Researcher: This site on a YopX protein domain-containing protein offers a strand edge, greasy side chains and scattered charges. How can a 63-residue minibinder cover the nonpolar parts while satisfying the polar ones?

The target is MNTTWRVWDGWQMYYWHDEDLSLELKGDNWTLWRDGCRVIVAESGDPNTVLMWGTGVQDEEGKTIYPADEVEYSERNLDQAFGGDGPAWIRKKKVIYLDSLDRHNVPNGIVRKLKVLGNTYEKGSAAE

The starting binder is QSMKAKIKELVAIFDALLEEFPDPKDAKKIEEIMEKEGKRILGDIKVEVYIYEDNEKVIKLKR

Predicted complex (target, then binder):
Amino acid sequence: MNTTWRVWDGWQMYYWHDEDLSLELKGDNWTLWRDGCRVIVAESGDPNTVLMWGTGVQDEEGKTIYPADEVEYSERNLDQAFGGDGPAWIRKKKVIYLDSLDRHNVPNGIVRKLKVLGNTYEKGSAAE
Amino acid sequence: QSMKAKIKELVAIFDALLEEFPDPKDAKKIEEIMEKEGKRILGDIKVEVYIYEDNEKVIKLKR
């Protein structure tokens, strides 16, 4: 299912399928609640928090791709396809975005082995 | 087809219903319609809506 979201609270990531969470939307603002204890986990007013909507695209393992994900993929080497030297496929990485116009940069040309490696929030947190 | 696009559609429906049925007595009807549209658009994510005083509207998304 591609209908997903996640929230970074500055320290850990919360996903739509985690237990006892609700995402409250009010105009341009949002609040993530832990409903059972009626506690705010994260909210749009905090500059350290980020709400991420799923791109609607999944990697080869079925994981939903979100903005800030780093993906790895193989892209067809067109120079080789037309007689050049080098490998048939070039391994690449990129960080995914999803802009206000619902555009994203998930690779969609002649690509294979698309896989989510991680995301910039969790990687940055681990490096500290 | 992204989740962002689906949410925009849901908000647009909510806005349209509130415009068409501004009477507070219709709030329960709007809530029921939004829950059905939420299921159609978002599938496994449950949608609840609330209409507070001053026409403050809230959408909640749950597993």

Modeller: It starts by pairing its second strand with the target's Leu23 and Leu25, and laying its first helix against the target's Trp53. Every structure and binding outcome here is computed, with nothing measured. Mutations are always in the binder, and the partners they touch belong to the target.

Researcher: Take E56T+I59L+R63K. Glu56 forms a salt bridge with Lys26, Ile59 pairs its backbone with Leu25, and Arg63 rests on His17 and bonds to its backbone. Is affinity gained or lost?

Modeller: Predicted affinity rises, making this the current lead. Thr56 and Lys63 still touch their partners without those polar bonds, and Leu59 keeps the pairing. The binder's Lys4 gains a salt bridge to Asp102, and its Tyr52 a hydrogen bond to Glu24. These may help, but no mutation can be credited separately.

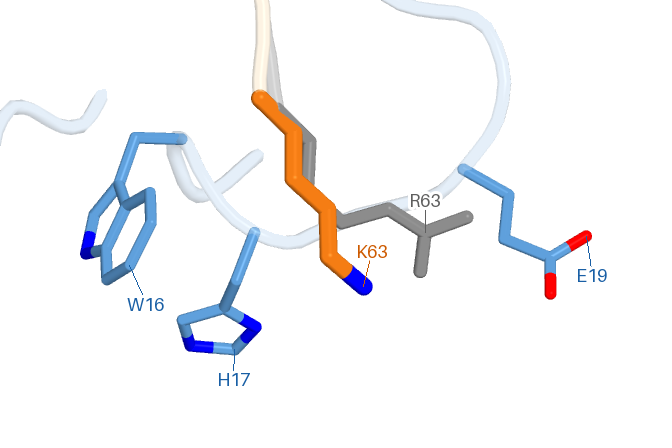
R63K near target Trp16, His17 and Glu19, with the old side chain gray, the new one orange and target residues blue. Only one of the repeated predictions is pictured each time, with dashes for its possible hydrogen bonds; some don't hold up in repeat predictions, and the text doesn't count them.

Researcher: Y52F removes the hydroxyl from Tyr52, which touches and hydrogen-bonds Glu24. Is the effect positive, negative or null?

Modeller: Negative, in the prediction. Phe52 lies against Lys26 instead, and the binder's Ile7 trades Trp53 for Leu25. The hydroxyl probably anchors the ring at the acid.

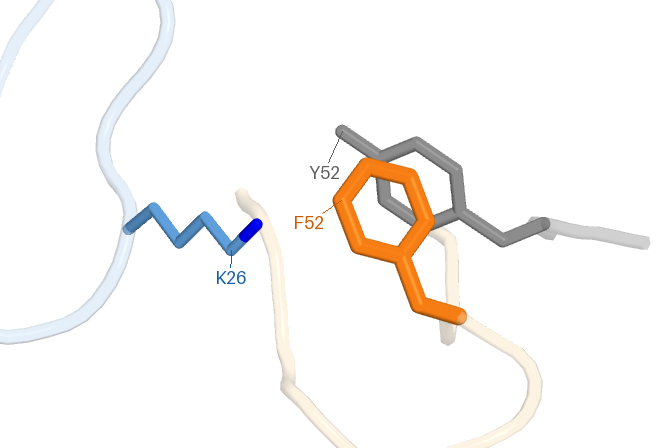
Y52F beside target Lys26, with the old binder laid onto the new pose.

Researcher: In V11I+L42Q+L59K, Val11 grazes Leu25 and Gly27, Leu42 meets Thr3 with side chain and backbone, and Leu59 pairs with Leu25. Would the grip loosen?

Modeller: Yes, the predicted grip loosens drastically, and no reliable bound arrangement emerges. Replacing two leucines with polar residues may disturb packing, though the culprit is unclear.

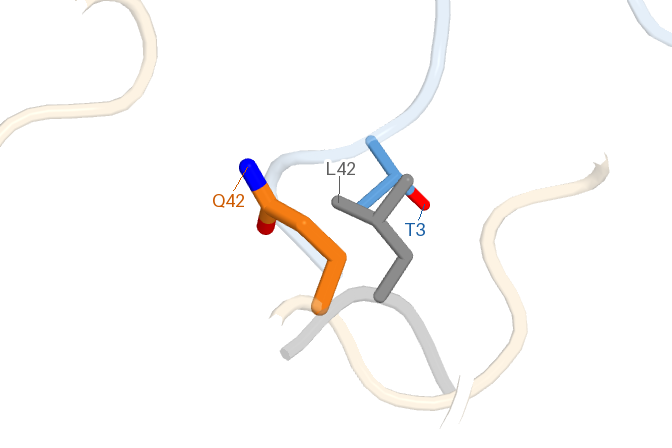
L42Q near target Thr3.

Researcher: Ile7 sits against Trp53, Tyr52 bonds to Glu24, and Thr56 touches Lys26. Does I7N+Y52F+T56S make a better binder?

Modeller: No, it is predicted to be far worse, with its placement uncertain. Y52F already hurts alone, and a polar asparagine plausibly makes a poor cover for tryptophan.

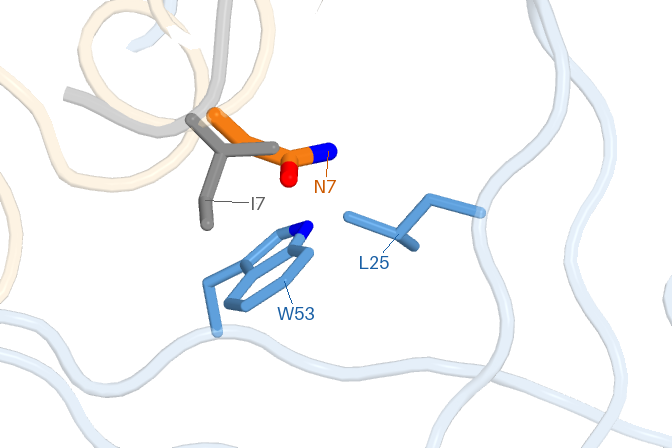
I7N near target Leu25 and Trp53.

Researcher: Lys6 brushes Met1, and Lys60 lies along Glu24. True or false: K6R+K60G favors binding.

Modeller: False; it strongly disfavors modelled binding. Arg6 remains peripheral, Gly60 hardly reaches the target, and the binder's Leu42 and Ile45 lose packing on Thr3 and Trp16, respectively. Glycine may make the pairing strand too flexible.

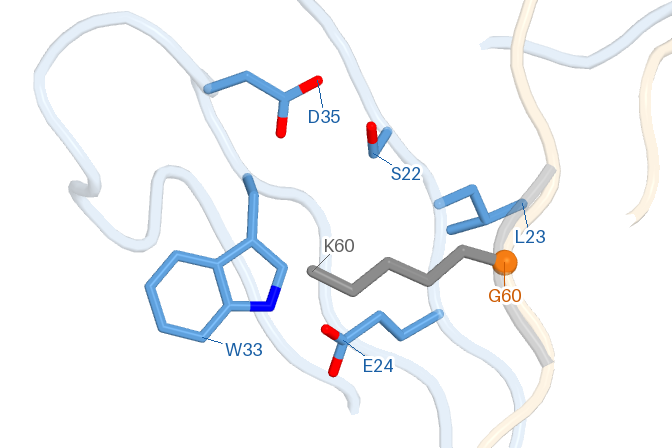
K60G among target Ser22, Leu23, Glu24, Trp33 and Asp35.

Researcher: Lys62, late in that strand, touches Ser22. How would K62E fare against the current lead?

Modeller: Likely far worse, by prediction. Glu62 finds no lasting partner. The target's Asp35 is nearby, so charge repulsion is a reasonable explanation.

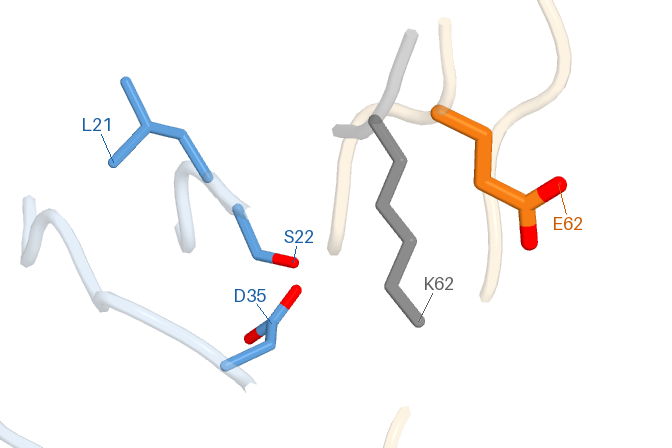
K62E near target Leu21, Ser22 and Asp35.

Researcher: L42F puts a ring where Leu42, in the second helix, touches and hydrogen-bonds Thr3. What happens to affinity?

Modeller: Computed affinity falls sharply. Phe42 still touches Thr3, but the backbone hydrogen bond is gone. The ring may fit too awkwardly to keep the backbone in position.

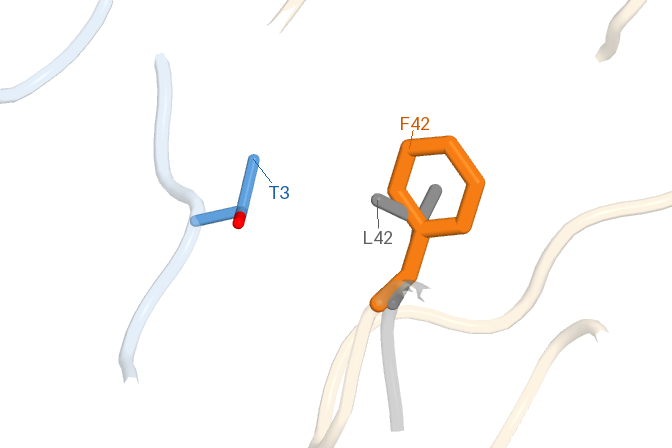
L42F beside target Thr3.

Researcher: Ala12 and Tyr50 have no stable target contacts, while Tyr52 bonds to Glu24. Which way does A12K+Y50I+Y52I move binding?

Modeller: The predicted effect is strongly negative. Lys12 and Ile50 gain no partners, and Ile52 only skims Lys26. Losing the bond to Glu24 probably contributes, though the other mutations could affect the binder's fold.

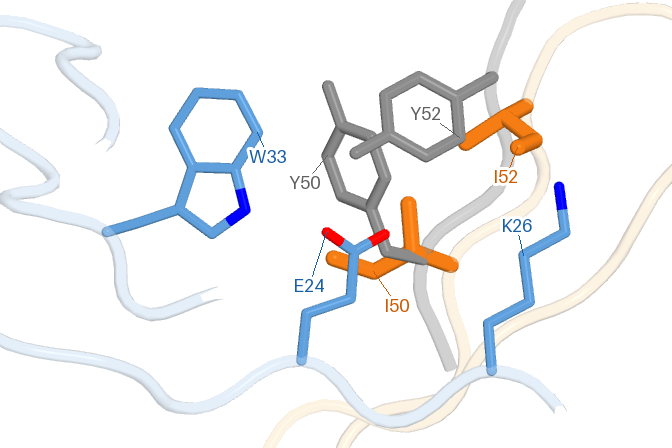
Y52I and Y50I near target Glu24, Lys26 and Trp33.

Researcher: Gln1 has no regular partner, and Leu59 pairs with Leu25. Would Q1D+L59A lose grip?

Modeller: Yes, severely in the prediction, which settles on no dependable complex. Alanine can make the same backbone bond, so leucine's bulk may support the strand, but Q1D clouds that inference.

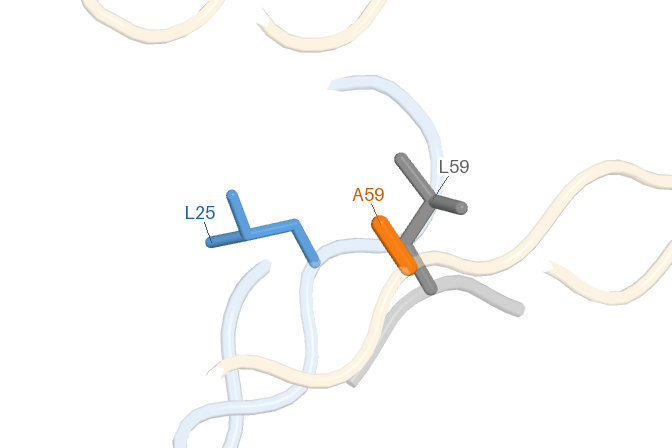
L59A beside target Leu25.

Researcher: Leu42 holds Thr3, Tyr52 bonds to Glu24, and Lys63 rests on His17. Is L42M+Y52E+K63Q an improvement?

Modeller: No, predicted binding is much worse. Met42 touches Thr3 without the hydrogen bond, and Gln63 only brushes the region around His17. Glu52 bridges to Lys26 but sits close to Glu24, where like charges may offset that gain.

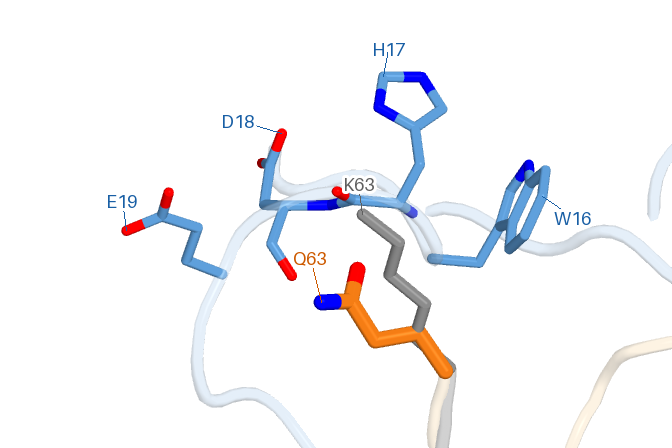
K63Q near target Trp16, His17, Asp18 and Glu19.

Researcher: L42R+K63Y also changes the residues against Thr3 and His17. True or false: it favors binding.

Modeller: False; modelled binding is heavily disfavored, with no trustworthy placement. Arginine may be too long and charged for leucine's spot, although Tyr63 could share the blame.

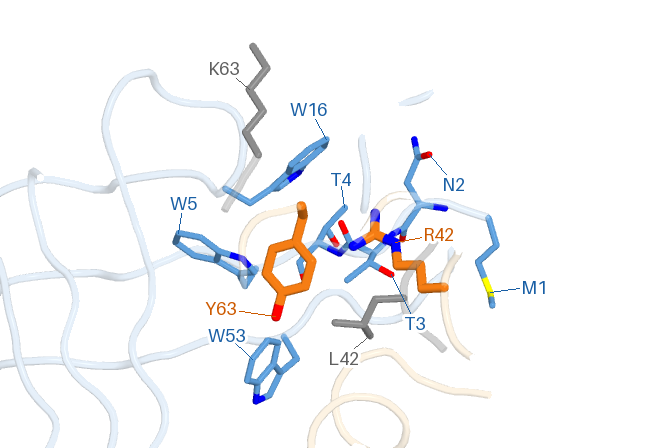
K63Y and L42R laid onto the earlier design's pose, with target residues including Thr3, Trp5, Trp16 and Trp53.

Researcher: Asp44, in the loop after the second helix, has no persistent target contact in the current lead. How would D44N fare?

Modeller: Better, according to the prediction, and it becomes the current lead. Asn44 touches Asn2 and hydrogen-bonds both to it and to the backbone of Thr3. An amide can donate hydrogen bonds where a carboxylate cannot, which likely suits this end of the target.

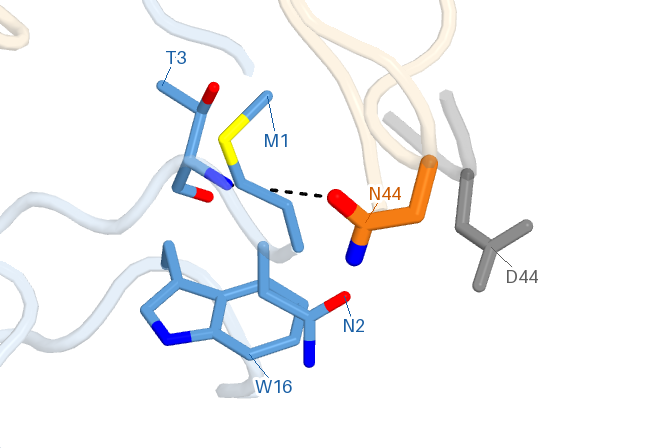
D44N near target Met1, Asn2, Thr3 and Trp16.

Researcher: Tyr52 bonds to Glu24, Lys57 grazes Lys26, and Val58 touches both. Does Y52K+K57E+V58I gain or lose affinity?

Modeller: It loses a great deal of predicted affinity. Lys52 has no consistent partner, Glu57 only skims the target, and Ile58 keeps valine's contacts. Complementary charges seem not to replace a well-placed tyrosine.

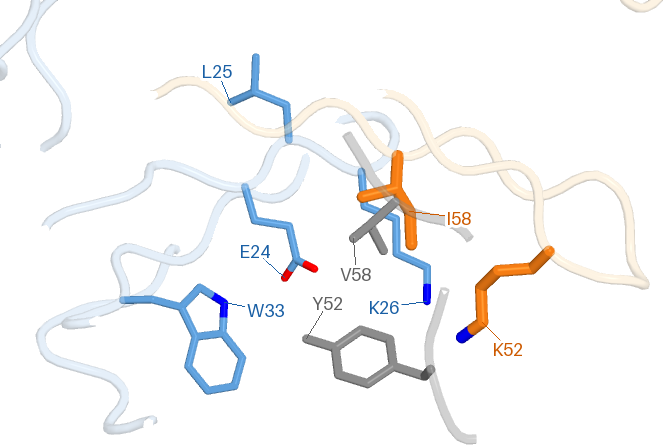
V58I and Y52K near target Glu24, Leu25, Lys26 and Trp33.

Researcher: Met3, in the first helix, contacts Thr3, Thr4 and Gly54, while Val58 lies against Glu24 and Lys26. What is the effect of M3I+V58S?

Modeller: Positive in the prediction, so this is now the current lead. Ile3 touches Met1, Thr3, Trp53 and Gly54, and Ser58 adds a hydrogen bond to Glu24. The binder's Thr56 now bonds to Lys26, and its Lys62 bridges to Asp35. Both nonpolar cover and polar matching may improve, but their shares are unresolved.

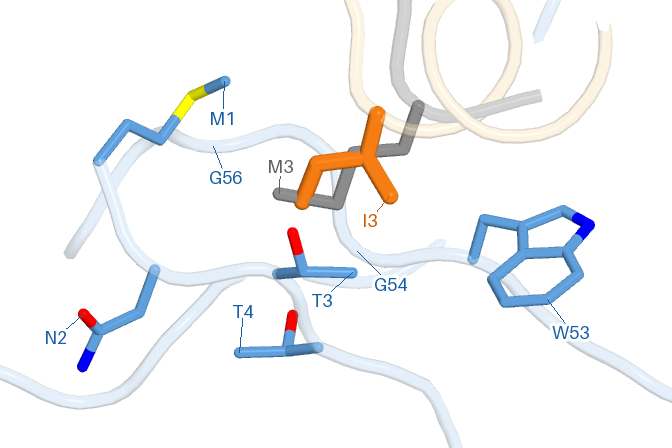
M3I among target Met1, Thr3, Thr4, Trp53 and Gly54.

Researcher: Ile3 covers that patch, and Asn44 touches Asn2 and bonds to Thr3's backbone. Would I3H+N44L loosen the grip?

Modeller: Yes, the modelled grip loosens. His3 retains only Trp53, which the binder's Lys4 and Ile7 stop touching. Leu44 contacts Asn2 and Trp16, but its side chain cannot hydrogen-bond. Either mutation could be responsible.

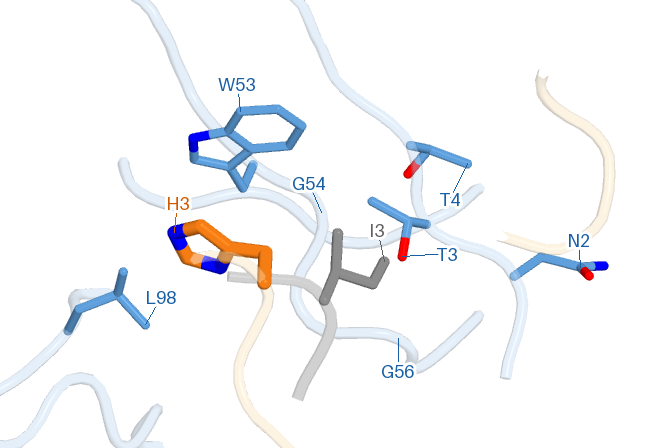
I3H near target Thr3, Trp53, Gly54 and Leu98.

Researcher: The loop residue Ile45 touches Thr3 and Trp16. Does I45V make a better binder?

Modeller: No, predicted binding is about the same, and the current lead stays. Val45 keeps Thr3 but loses Trp16, suggesting that this contact adds little.

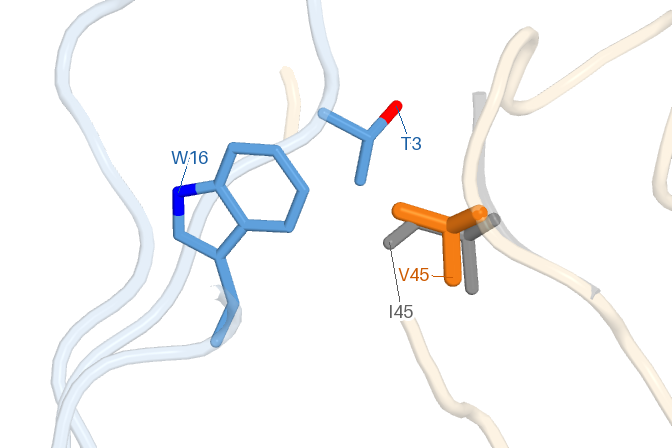
I45V near target Thr3 and Trp16.

Researcher: Leu61 pairs its backbone with Leu23 and nestles against Leu23, Leu25 and Trp53. True or false: L61F favors binding.

Modeller: False; it is expected to weaken binding. Phe61 preserves the pairing and both leucine contacts but loses Trp53. A flat ring apparently fits this hollow less well.

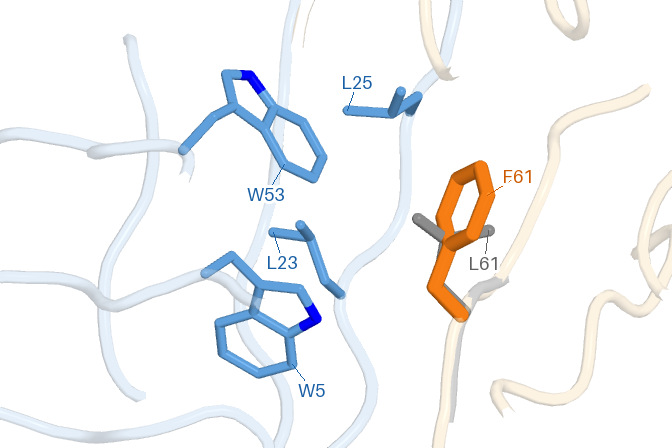
L61F among target Trp5, Leu23, Leu25 and Trp53.

Researcher: Lys6 and Lys57 graze Met1 and Lys26, respectively, while Lys63 touches His17 and now bridges to Glu19. How would K6R+K57N+K63P compare?

Modeller: Likely worse, the prediction says. Arg6 and Asn57 stay marginal. Pro63 lies against Trp16 and His17 without the salt bridge, and the binder's Ile3 loses most of its partners. The missing charge may matter, though it is not isolated.

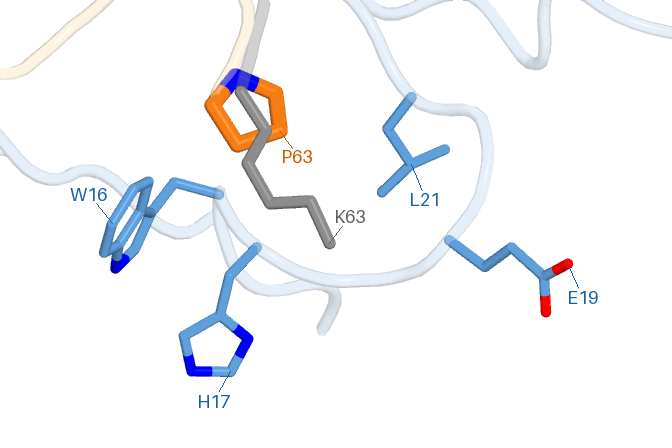
K63P near target Trp16, His17, Glu19 and Leu21.

Researcher: L42V shortens the leucine that touches Thr3 and bonds to it through its backbone. Is affinity gained, lost or conserved?

Modeller: Predicted affinity drops. Val42 still touches Thr3 but loses the hydrogen bond, as phenylalanine and methionine do. That points to leucine's particular shape, beyond mere greasiness, positioning the backbone.

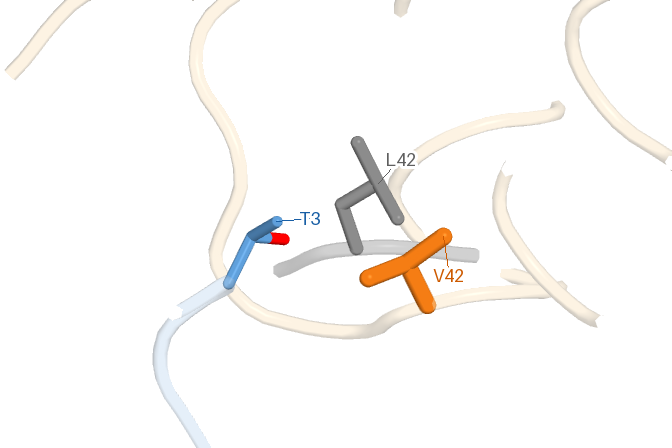
L42V beside target Thr3.

Researcher: Where does that leave the design?

Modeller: The best overall carries M3I+D44N+E56T+V58S+I59L+R63K. It has a confidently modelled interface and is predicted to bind far better than the start.

Its sequence is QSIKAKIKELVAIFDALLEEFPDPKDAKKIEEIMEKEGKRILGNIKVEVYIYEDNTKSLKLKK

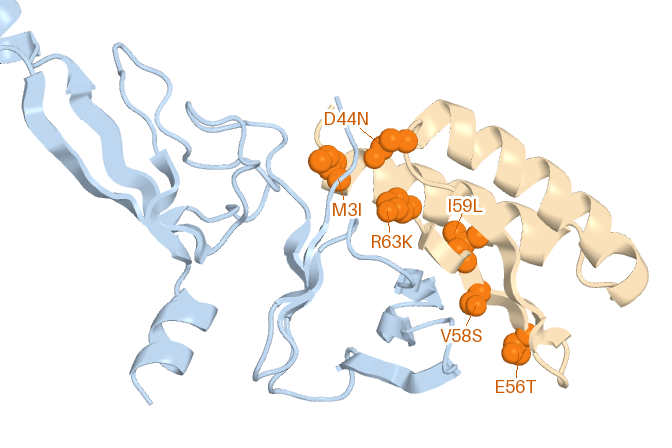
The whole final complex, with the target pale blue, the binder pale orange and side chains differing from the start as orange spheres.

Researcher: What does this target want from a binder?

Modeller: The predictions favor a strand paired through Leu59 and Leu61 with the target's Leu25 and Leu23, while Ile3, Ile7 and Leu61 cover its Trp53 with aliphatic side chains. At the target's N-terminus, they favor Leu42 against Thr3 and an amide at binder position 44, with isoleucine or valine at 45.

Binder hydroxyls suit the charged strand face: Tyr52 and Ser58 for Glu24, and Thr56 for Lys26. Binder lysines meet the surrounding acids, with Lys4 and Lys8 at Asp102, Lys62 at Asp35 and Lys63 at Glu19.

The clearest things to avoid in the binder are phenylalanine or valine at 42, phenylalanine at 52 or 61, and glutamate at 62. With less certainty, because they appear only in combinations, the predictions also discourage polar residues at 3 and 7, lysine or alanine at 59, and glycine at 60.